# CDR3 of a nanobody on a DUF2283 domain: side-chain changes across a strand-and-loop surface

The target was a DUF2283 domain-containing protein from an archaeon. Its binding site posed a mixed chemical problem: exposed strands offered backbone groups for hydrogen bonds, greasy side chains lay between them, and an acidic loop bordered the patch. A binder had to satisfy the polar backbone while covering the nonpolar surface. Every statement about structure or binding below comes from computation, not from experiment.

Target sequence: MNKFNFDYSEYSDILHIHKDGYVTKGSAEVGDFTLDFDSNEEIVGIEIENASEFFNNLDIDKVSLNEMKGAEFVIDKRNPQCNLIFLKLQLQNSIKKIPIPMPVVA

The binder was a nanobody, numbered sequentially along the chain shown.

Starting binder sequence: QVQLVESGGGSVQAGGSLRLSCAASGQTSIIKTLGWFRQAPGKEREGVAALITSDGSTYYADSVKGRFTVSLDNAKNTVYLQMNSLKPEDTALYYCAAARFKIFGPGLQMFYDYWGQGTQVTVSA

The predicted pose of the binder on its target:
């Protein structure tokens, strides 16, 4: 059962989403994204710096981020050459599903 | 484009030491992390060590902590793996790898773009 913890800090403008109960053993910093991995090299967390700038293009402002009710992510492994991450954000009056481009090379 | 060439592998008895070298050439300014990996027969390739080029931070697999040291000579664009107190379990093909991303930990091979050919290390009992 995958439960998520999330936090958006208006002060730092960082959105952090983490699988509850999982321990980070390593991380990779890719631009404004930091991906956290467990001991099996599975993604267990995502940090998005400058989050308001990233989400502005999706009509999600700082107020919506600060009032968010839920956040989680899923990994789409159907293409072995390119893993995709989808964020699922539960805003006050809507649910947004947002793909995160991953710069993983084969 | 980055090219990596390992050297320094060989045979040694348990308790001995070896120093592996990895010379980087080409567009080396894009490298943010240099890593060492190894693959023993019948096993999956595993991370051994990593070094972040901007500040020299290093990370090690638990199985090698205290015995292996990774270091970088910026003037020569060469990363080293000093391997002390070697055990038969350290026998493997050792690879040097380079990534365009900062990687805070050993392993995570999917983020490494450039790989050397590997150098064999054999530790006899």
């Amino acid at each position: 059962m995958n439960k998520f913890n999330f936090d958006y800090s208006e002060y730092s403008d960082i959105l952090h989403i983490h699988k509850d109960g999982y321990v980070t053993k390593g991380s990779a910093e890719v631009g404004d994204f930091t991906l956290d991995f467990d001991s099996n090299e599975e993604i267990v967390g995502i940090e998005i710096e400058n989050a308001s700038e990233f989400f502005n293009n999706l009509d999600i402002d700082k107020v919506s981020l600060n009032e968010m009710k839920g956040a989680e992510f899923v990994i789409d492994k159907r293409n072995p050459q390119c893993n995709l991450i989808f964020l699922k954000l539960q805003l006050q009056n809507s649910i947004k599903k947002i793909p995160i481009p991953m710069p993983v090379v084969a | 484009q980055v090219q990596l060439v390992e050297s320094g592998g060989g045979s040694v008895q348990a308790g001995g030491s070896l120093r592996l070298s990895c010379a980087a050439s080409g567009q080396t300014s894009i490298i943010k992390t240099l890593g060492w990996f190894r693959q023993a027969p019948g096993k999956e390739r595993e991370g051994v060590a990593a070094l972040i080029t901007s500040d020299g931070s290093t990370y090690y697999a638990d199985s090698v902590k205290g015995r292996f040291t990774v270091s970088l000579d910026n003037a020569k664009n060469t990363v080293y793996l000093q391997m002390n107190s070697l055990k038969p379990e350290d026998t493997a093909l050792y690879y040097c790898a380079a990534a365009r991303f900062k990687i805070f930990g050993p392993g995570l091979q999917m983020f490494y773009d450039y790989w050397g050919q590997g150098t064999q290390v054999t530790v006899s009992a």

Its predicted contacts came from the third hypervariable loop, CDR3. Binder Lys102 and Phe104 formed backbone hydrogen bonds with target Glu29 and Ser27. Binder Phe101 lay on target Val30, Phe111 covered Ala28 and Phe37, and Leu108 sat on Phe37 and Glu41 while its backbone hydrogen-bonded to Glu41.

## The Val30, Val105 and Ala106 patch

Variant D113G replaced an acidic residue near the end of CDR3 with glycine, and its predicted affinity increased relative to the parent sequence. Asp113 had made no steady contact with the target, whereas Gly113 lay lightly against target Val105 and Ala106. Nearby, binder Arg100 gained contact with Ala106, Phe101 with Val105, and Phe111 with Val30. Removing a charge beside a nonpolar patch probably helped the loop settle. D113G was carried forward into the parent sequence.

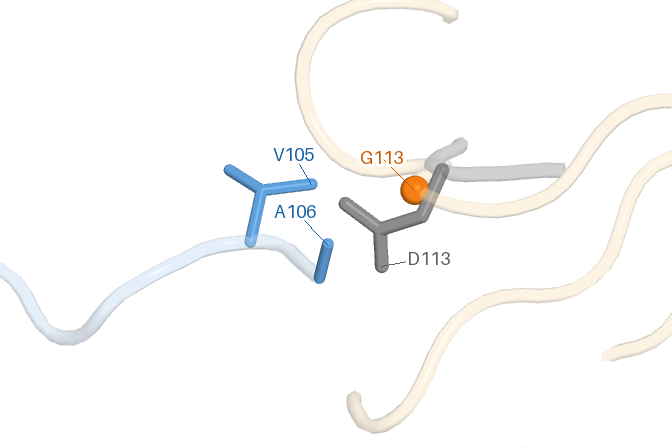
Close-up of D113G near target Val105 and Ala106, with the old side chain in gray, the new one in orange and the target's residues in blue. Each close-up shows one of several predicted models, with close polar atoms joined by dashes; a bond that most other predictions lack is treated as absent in the text.

The next change, F101L, shortened an aromatic side chain; its predicted affinity class was compromised. In the parent, Phe101 covered target Val30, Pro103 and Val105. Leu101 only grazed Glu29, Val30 and Val105, and contacts made by binder Arg100, Ile103 and Phe111 were lost as well. The smaller, non-aromatic side chain probably filled this nonpolar patch less well.

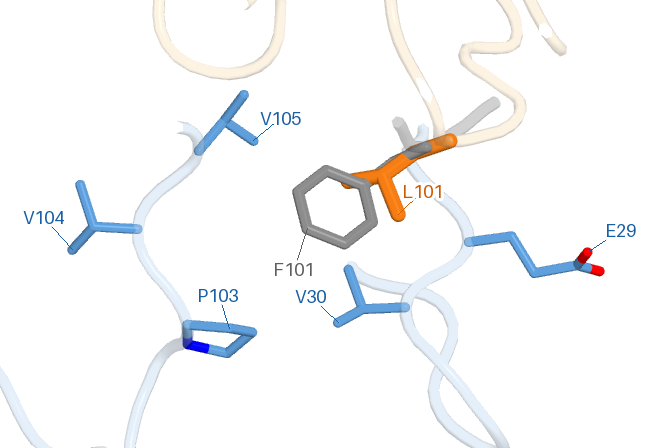
Close-up of F101L, with target Glu29, Val30, Pro103, Val104 and Val105.

With F101W at the same position, engagement with the target was predicted to be impaired. Trp101 stayed on target Val30 and Pro103 but lost Val105, and binder Arg100 and Tyr114 both gave up Ala106. Tryptophan is aromatic, like phenylalanine, so its greater bulk was the likelier problem.

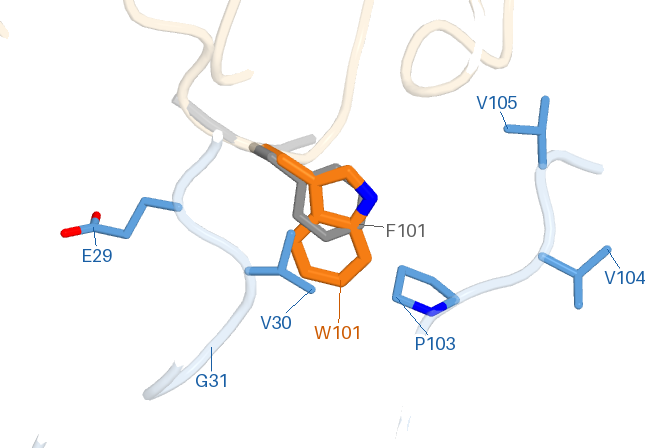
Close-up of F101W, with target Glu29, Val30, Gly31, Pro103, Val104 and Val105.

Variant Y114L changed a residue at the far end of CDR3, and in silico its affinity was on par with the parent sequence. Tyr114 had rested on target Ala106; Leu114 made no steady contact. The loss of this single contact with a small residue apparently cost little.

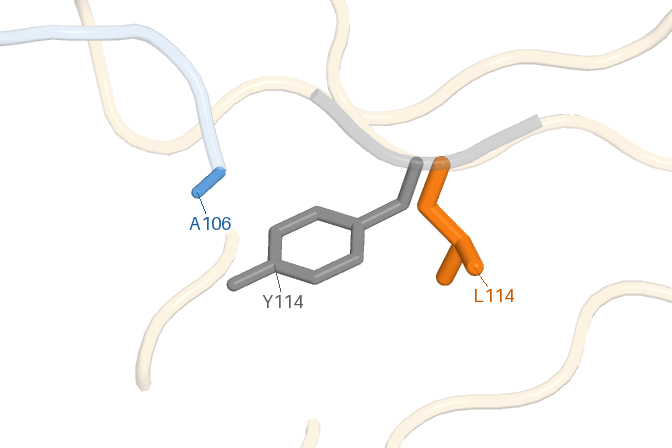
Close-up of Y114L, with target Ala106.

## The middle of CDR3, from Ala28 to Glu41

Variant M110H exchanged a flexible, nonpolar side chain for a polar ring, and the model estimated that it diminished binding. Met110 had only brushed target Glu41 and Val105, and His110 kept just the light touch on Val105. Binder Arg100, Phe101 and Ile103 also lost contacts, with Ala106, Val105 and Ala28 respectively. Histidine's greater polarity may have suited this surface less well, though the direct contacts at 110 were too slight to account for the result alone.

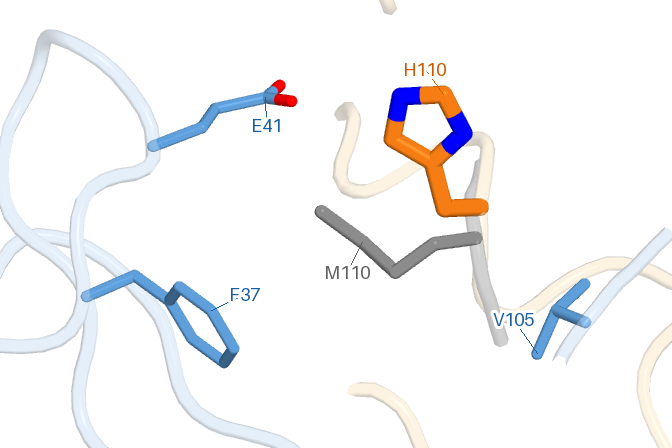
Close-up of M110H, with target Phe37, Glu41 and Val105.

Variant I103F placed an aromatic ring at a position flanked by Lys102 and Phe104, the two residues that paired with the target's backbone. Its predicted affinity fell sharply relative to the parent sequence. Ile103 had rested on target Ala28; for Phe103 the model gave no placement that could be trusted, so the new contacts cannot be described. The larger side chain may not have fitted.

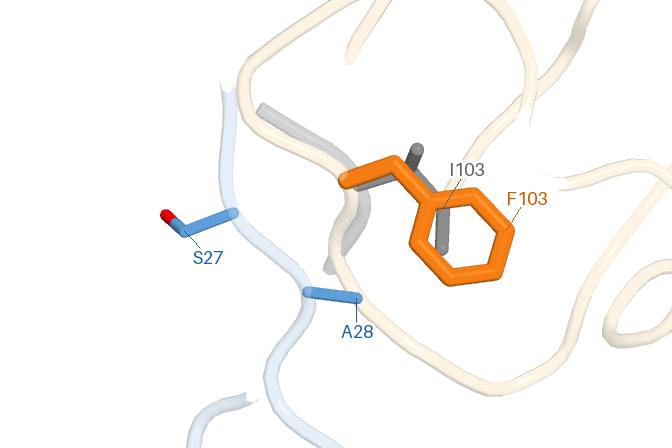
Close-up of I103F, with target Ser27 and Ala28.

For L108M, which swapped one nonpolar side chain for another, the predicted affinity class was unaltered. Met108 kept the contacts of Leu108 with target Phe37 and Glu41, as well as the backbone hydrogen bond to Glu41. Around it, binder Ile103 moved from Ala28 to Phe37, Gln109 gained a backbone hydrogen bond to Glu41, and Met110 reached Asn83, while Phe104 lost Ser27 packing and Phe111 lost Ala28. These gains and losses appeared to balance.

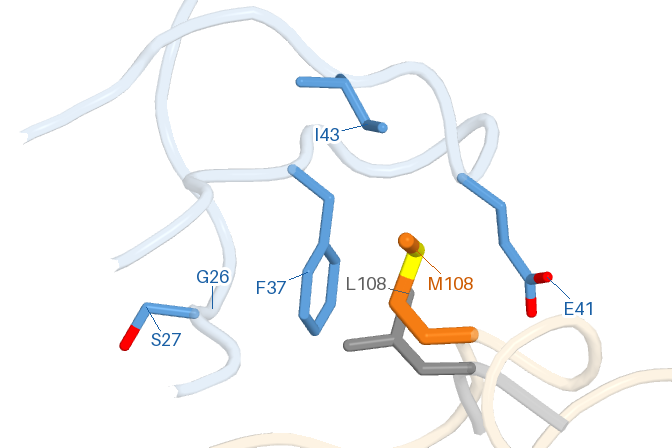
Close-up of L108M, with target Gly26, Ser27, Phe37, Glu41 and Ile43.

With L108W, engagement with the target was predicted to be impaired. Trp108 spread over target Leu35, Asp36, Phe37 and Ile43 and retained the backbone hydrogen bond to Glu41. Binder Phe111 gained Met102 but lost Ala28 and Val30, and Ile103 also left Ala28. The bulky ring made more contacts of its own, probably at the expense of its neighbors.

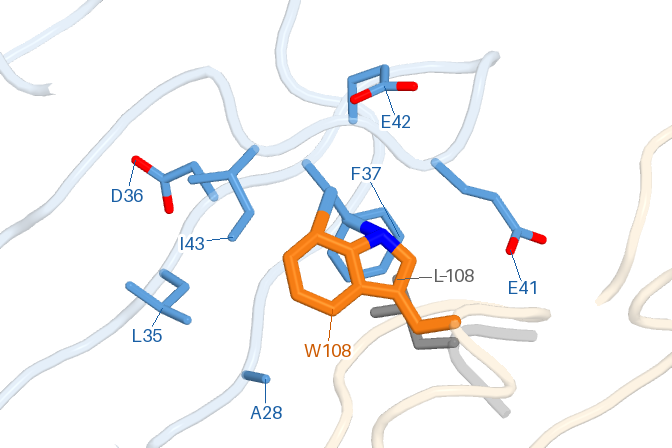
Close-up of L108W, with target Ala28, Leu35, Asp36, Phe37, Glu41, Glu42 and Ile43.

## Val30 and the Ala28 to Phe37 surface

Variant F101R returned to the residue over Val30 and made it positively charged; in silico, its affinity declined relative to the parent sequence. The Arg101 side chain formed a hydrogen bond to the backbone of target Glu29 and stayed on Val30, but Phe101's contacts with Pro103 and Val105 disappeared. Binder Arg100 and Tyr114 lost Ala106, and Ile103 lost Ala28. One new hydrogen bond probably did not repay the nonpolar cover given up.

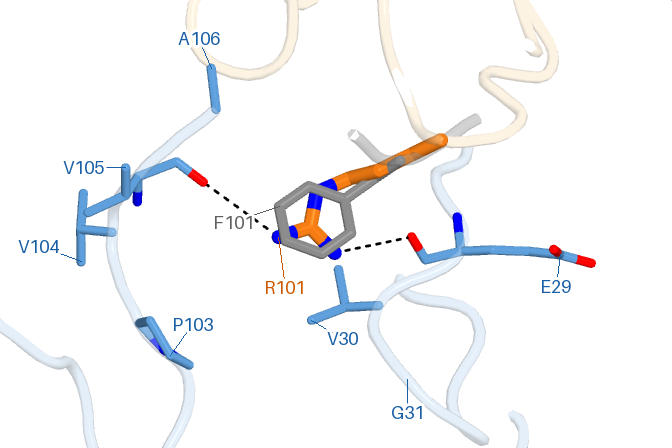
Close-up of F101R, with target Glu29, Val30, Gly31, Pro103, Val104, Val105 and Ala106.

Variant F111L trimmed the aromatic side chain that covered the middle of the site, and the model estimated that it did not change binding. Phe111 had touched target Ala28, Val30, Leu35 and Phe37, whereas Leu111 kept only Phe37. Binder Phe104 gained Ala28 as Ile103 lost it. The contacts do not explain why so large a reduction left the prediction level.

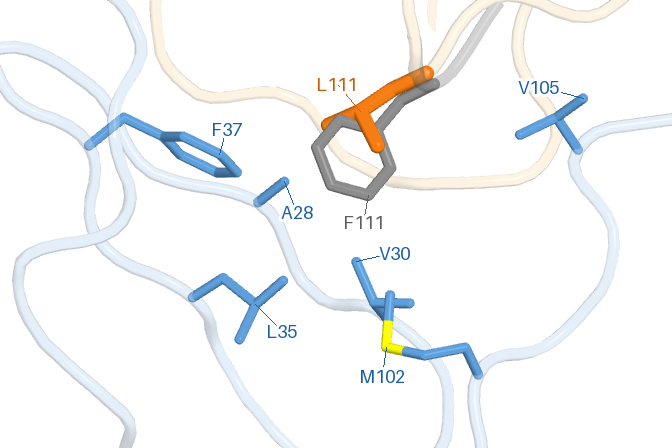
Close-up of F111L, with target Ala28, Val30, Leu35, Phe37, Met102 and Val105.

Variant I103W put a still larger aromatic group at 103, and its predicted affinity dropped far below that of the parent sequence. As with phenylalanine, the model could not place the new side chain reliably, so only the loss of Ile103's contact with target Ala28 can be cited. Excess size was again a plausible cause.

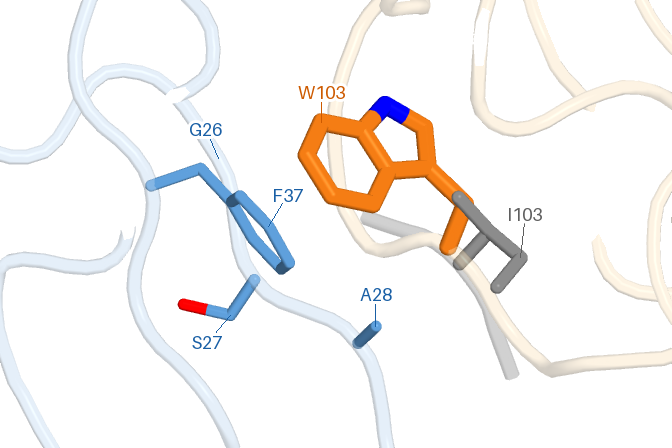
Close-up of I103W, with target Gly26, Ser27, Ala28 and Phe37.

The change I103Q tested a polar side chain without an aromatic ring, and its predicted affinity class was severely compromised. Gln103 still rested on target Ala28, so that contact alone did not secure binding. Elsewhere, binder Lys102 lost its packing against Glu29, Leu108 its backbone hydrogen bond to Glu41, and Phe111 its contact with Phe37. A polar amide was probably a poor substitute for a hydrocarbon side chain here.

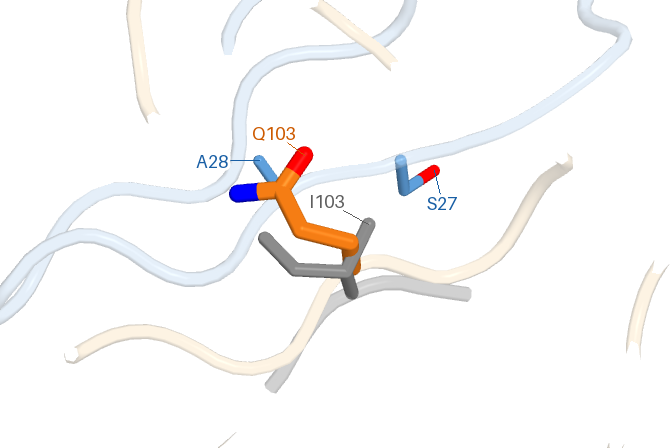
Close-up of I103Q, with target Ser27 and Ala28.

## The Glu41 loop, Phe37 and the Val104 segment

With L108G, which removed the side chain facing Phe37 and Glu41, engagement with the target was predicted to be enhanced. Gly108 lost Leu108's packing on both target residues but kept the backbone hydrogen bond to Glu41. Binder Gln109 added a second backbone hydrogen bond to Glu41 and packed against it, while Ile103 moved from Ala28 to Phe37. Lys102 lost its packing on Glu29. Without a side chain at 108, the loop probably had room to approach Glu41 more closely. L108G joined D113G in the parent sequence.

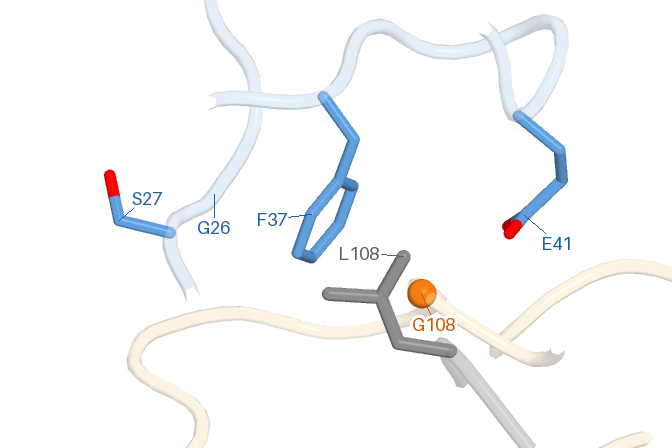
Close-up of L108G, with target Gly26, Ser27, Phe37 and Glu41.

Variant G108R then introduced a long, positively charged side chain at that position, and in silico its affinity declined steeply relative to the parent sequence. Arg108 lay on target Phe37, but the backbone hydrogen bonds from 108 and Gln109 to Glu41 were both lost. Ile103 also left Phe37, and Arg100 left Val105. The bulk of arginine probably disturbed the loop, and its charge opposite acidic Glu41 brought no compensating contact.

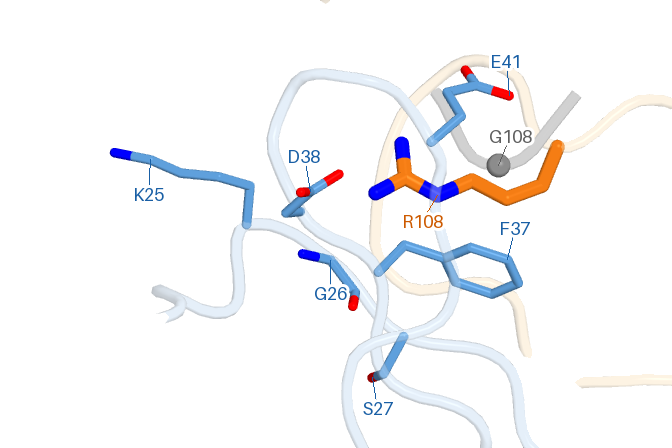
Close-up of G108R, with target Lys25, Gly26, Ser27, Phe37, Asp38 and Glu41.

Variant F111W enlarged the aromatic side chain at 111, and the model estimated that it did not change binding. Trp111 kept all four of Phe111's target contacts, with Ala28, Val30, Leu35 and Phe37, and added Ile43 and Met102. The extra nonpolar contact brought no predicted benefit, for reasons the contacts do not show.

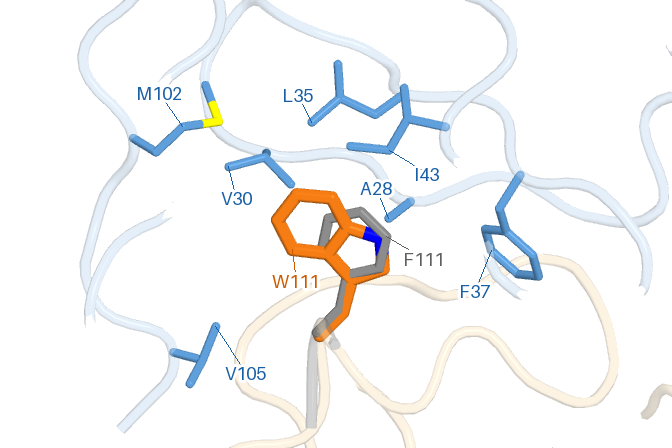
Close-up of F111W, with target Ala28, Val30, Leu35, Phe37, Ile43, Met102 and Val105.

Variant G113W filled the glycine position with a large aromatic group, and its predicted affinity decreased relative to the parent sequence. Gly113 had only skimmed target Val105 and Ala106. Trp113 packed against Pro103 and Val104 and hydrogen-bonded through its side chain to the backbone of Val104. In exchange, binder Arg100 lost its contact with Val105 and its hydrogen bond to the backbone of Ala106, and Phe101 lost Val105. The large side chain probably displaced these neighbors.

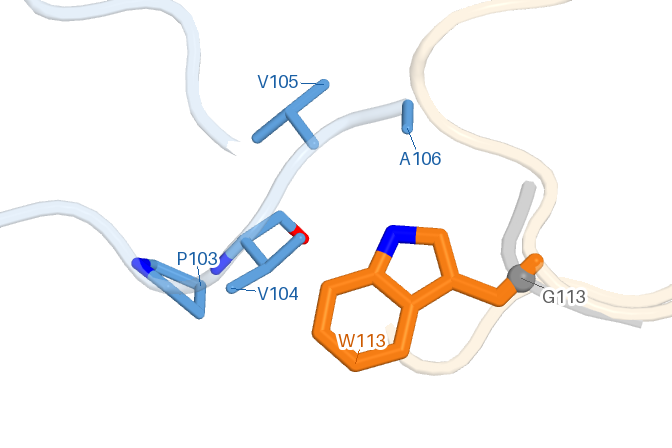
Close-up of G113W, with target Pro103, Val104, Val105 and Ala106.

The best design overall carried D113G and L108G, and its predicted binding was far stronger than that of the starting nanobody.

Final binder sequence: QVQLVESGGGSVQAGGSLRLSCAASGQTSIIKTLGWFRQAPGKEREGVAALITSDGSTYYADSVKGRFTVSLDNAKNTVYLQMNSLKPEDTALYYCAAARFKIFGPGGQMFYGYWGQGTQVTVSA

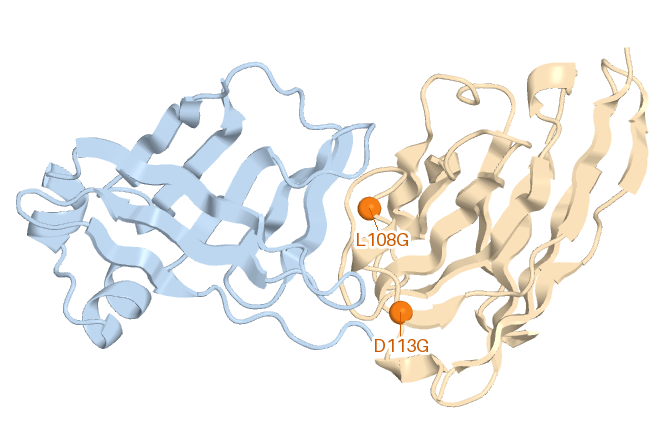
The whole final complex, with the target in pale blue, the binder in pale orange, and the side chains that differ from the start as orange spheres.

## What this site asks of a binder

The predictions favored a CDR3 that paired with the target's backbone and laid selected nonpolar side chains between those anchors. In the final model, binder Lys102 and Phe104 held target Glu29 and Ser27, while Gly108 and Gln109 held Glu41, all through backbone hydrogen bonds.

Position 101 favored phenylalanine over Val30, Pro103 and Val105: leucine, tryptophan and arginine were all predicted to be weaker. Position 103 favored isoleucine, and aromatic or polar replacements are best avoided there; other aliphatic residues were not tried. Position 111 needed a nonpolar side chain but tolerated leucine, phenylalanine and tryptophan alike.

Glycine was favored at 108 and 113, where tryptophan was predicted to be harmful, as was arginine at 108. At 110, methionine was preferred to histidine, and at 114 tyrosine could give way to leucine without a predicted penalty. Across the site, added contacts did not reliably bring predicted gains: a new side chain had to leave its neighbors' contacts and the backbone pairing intact.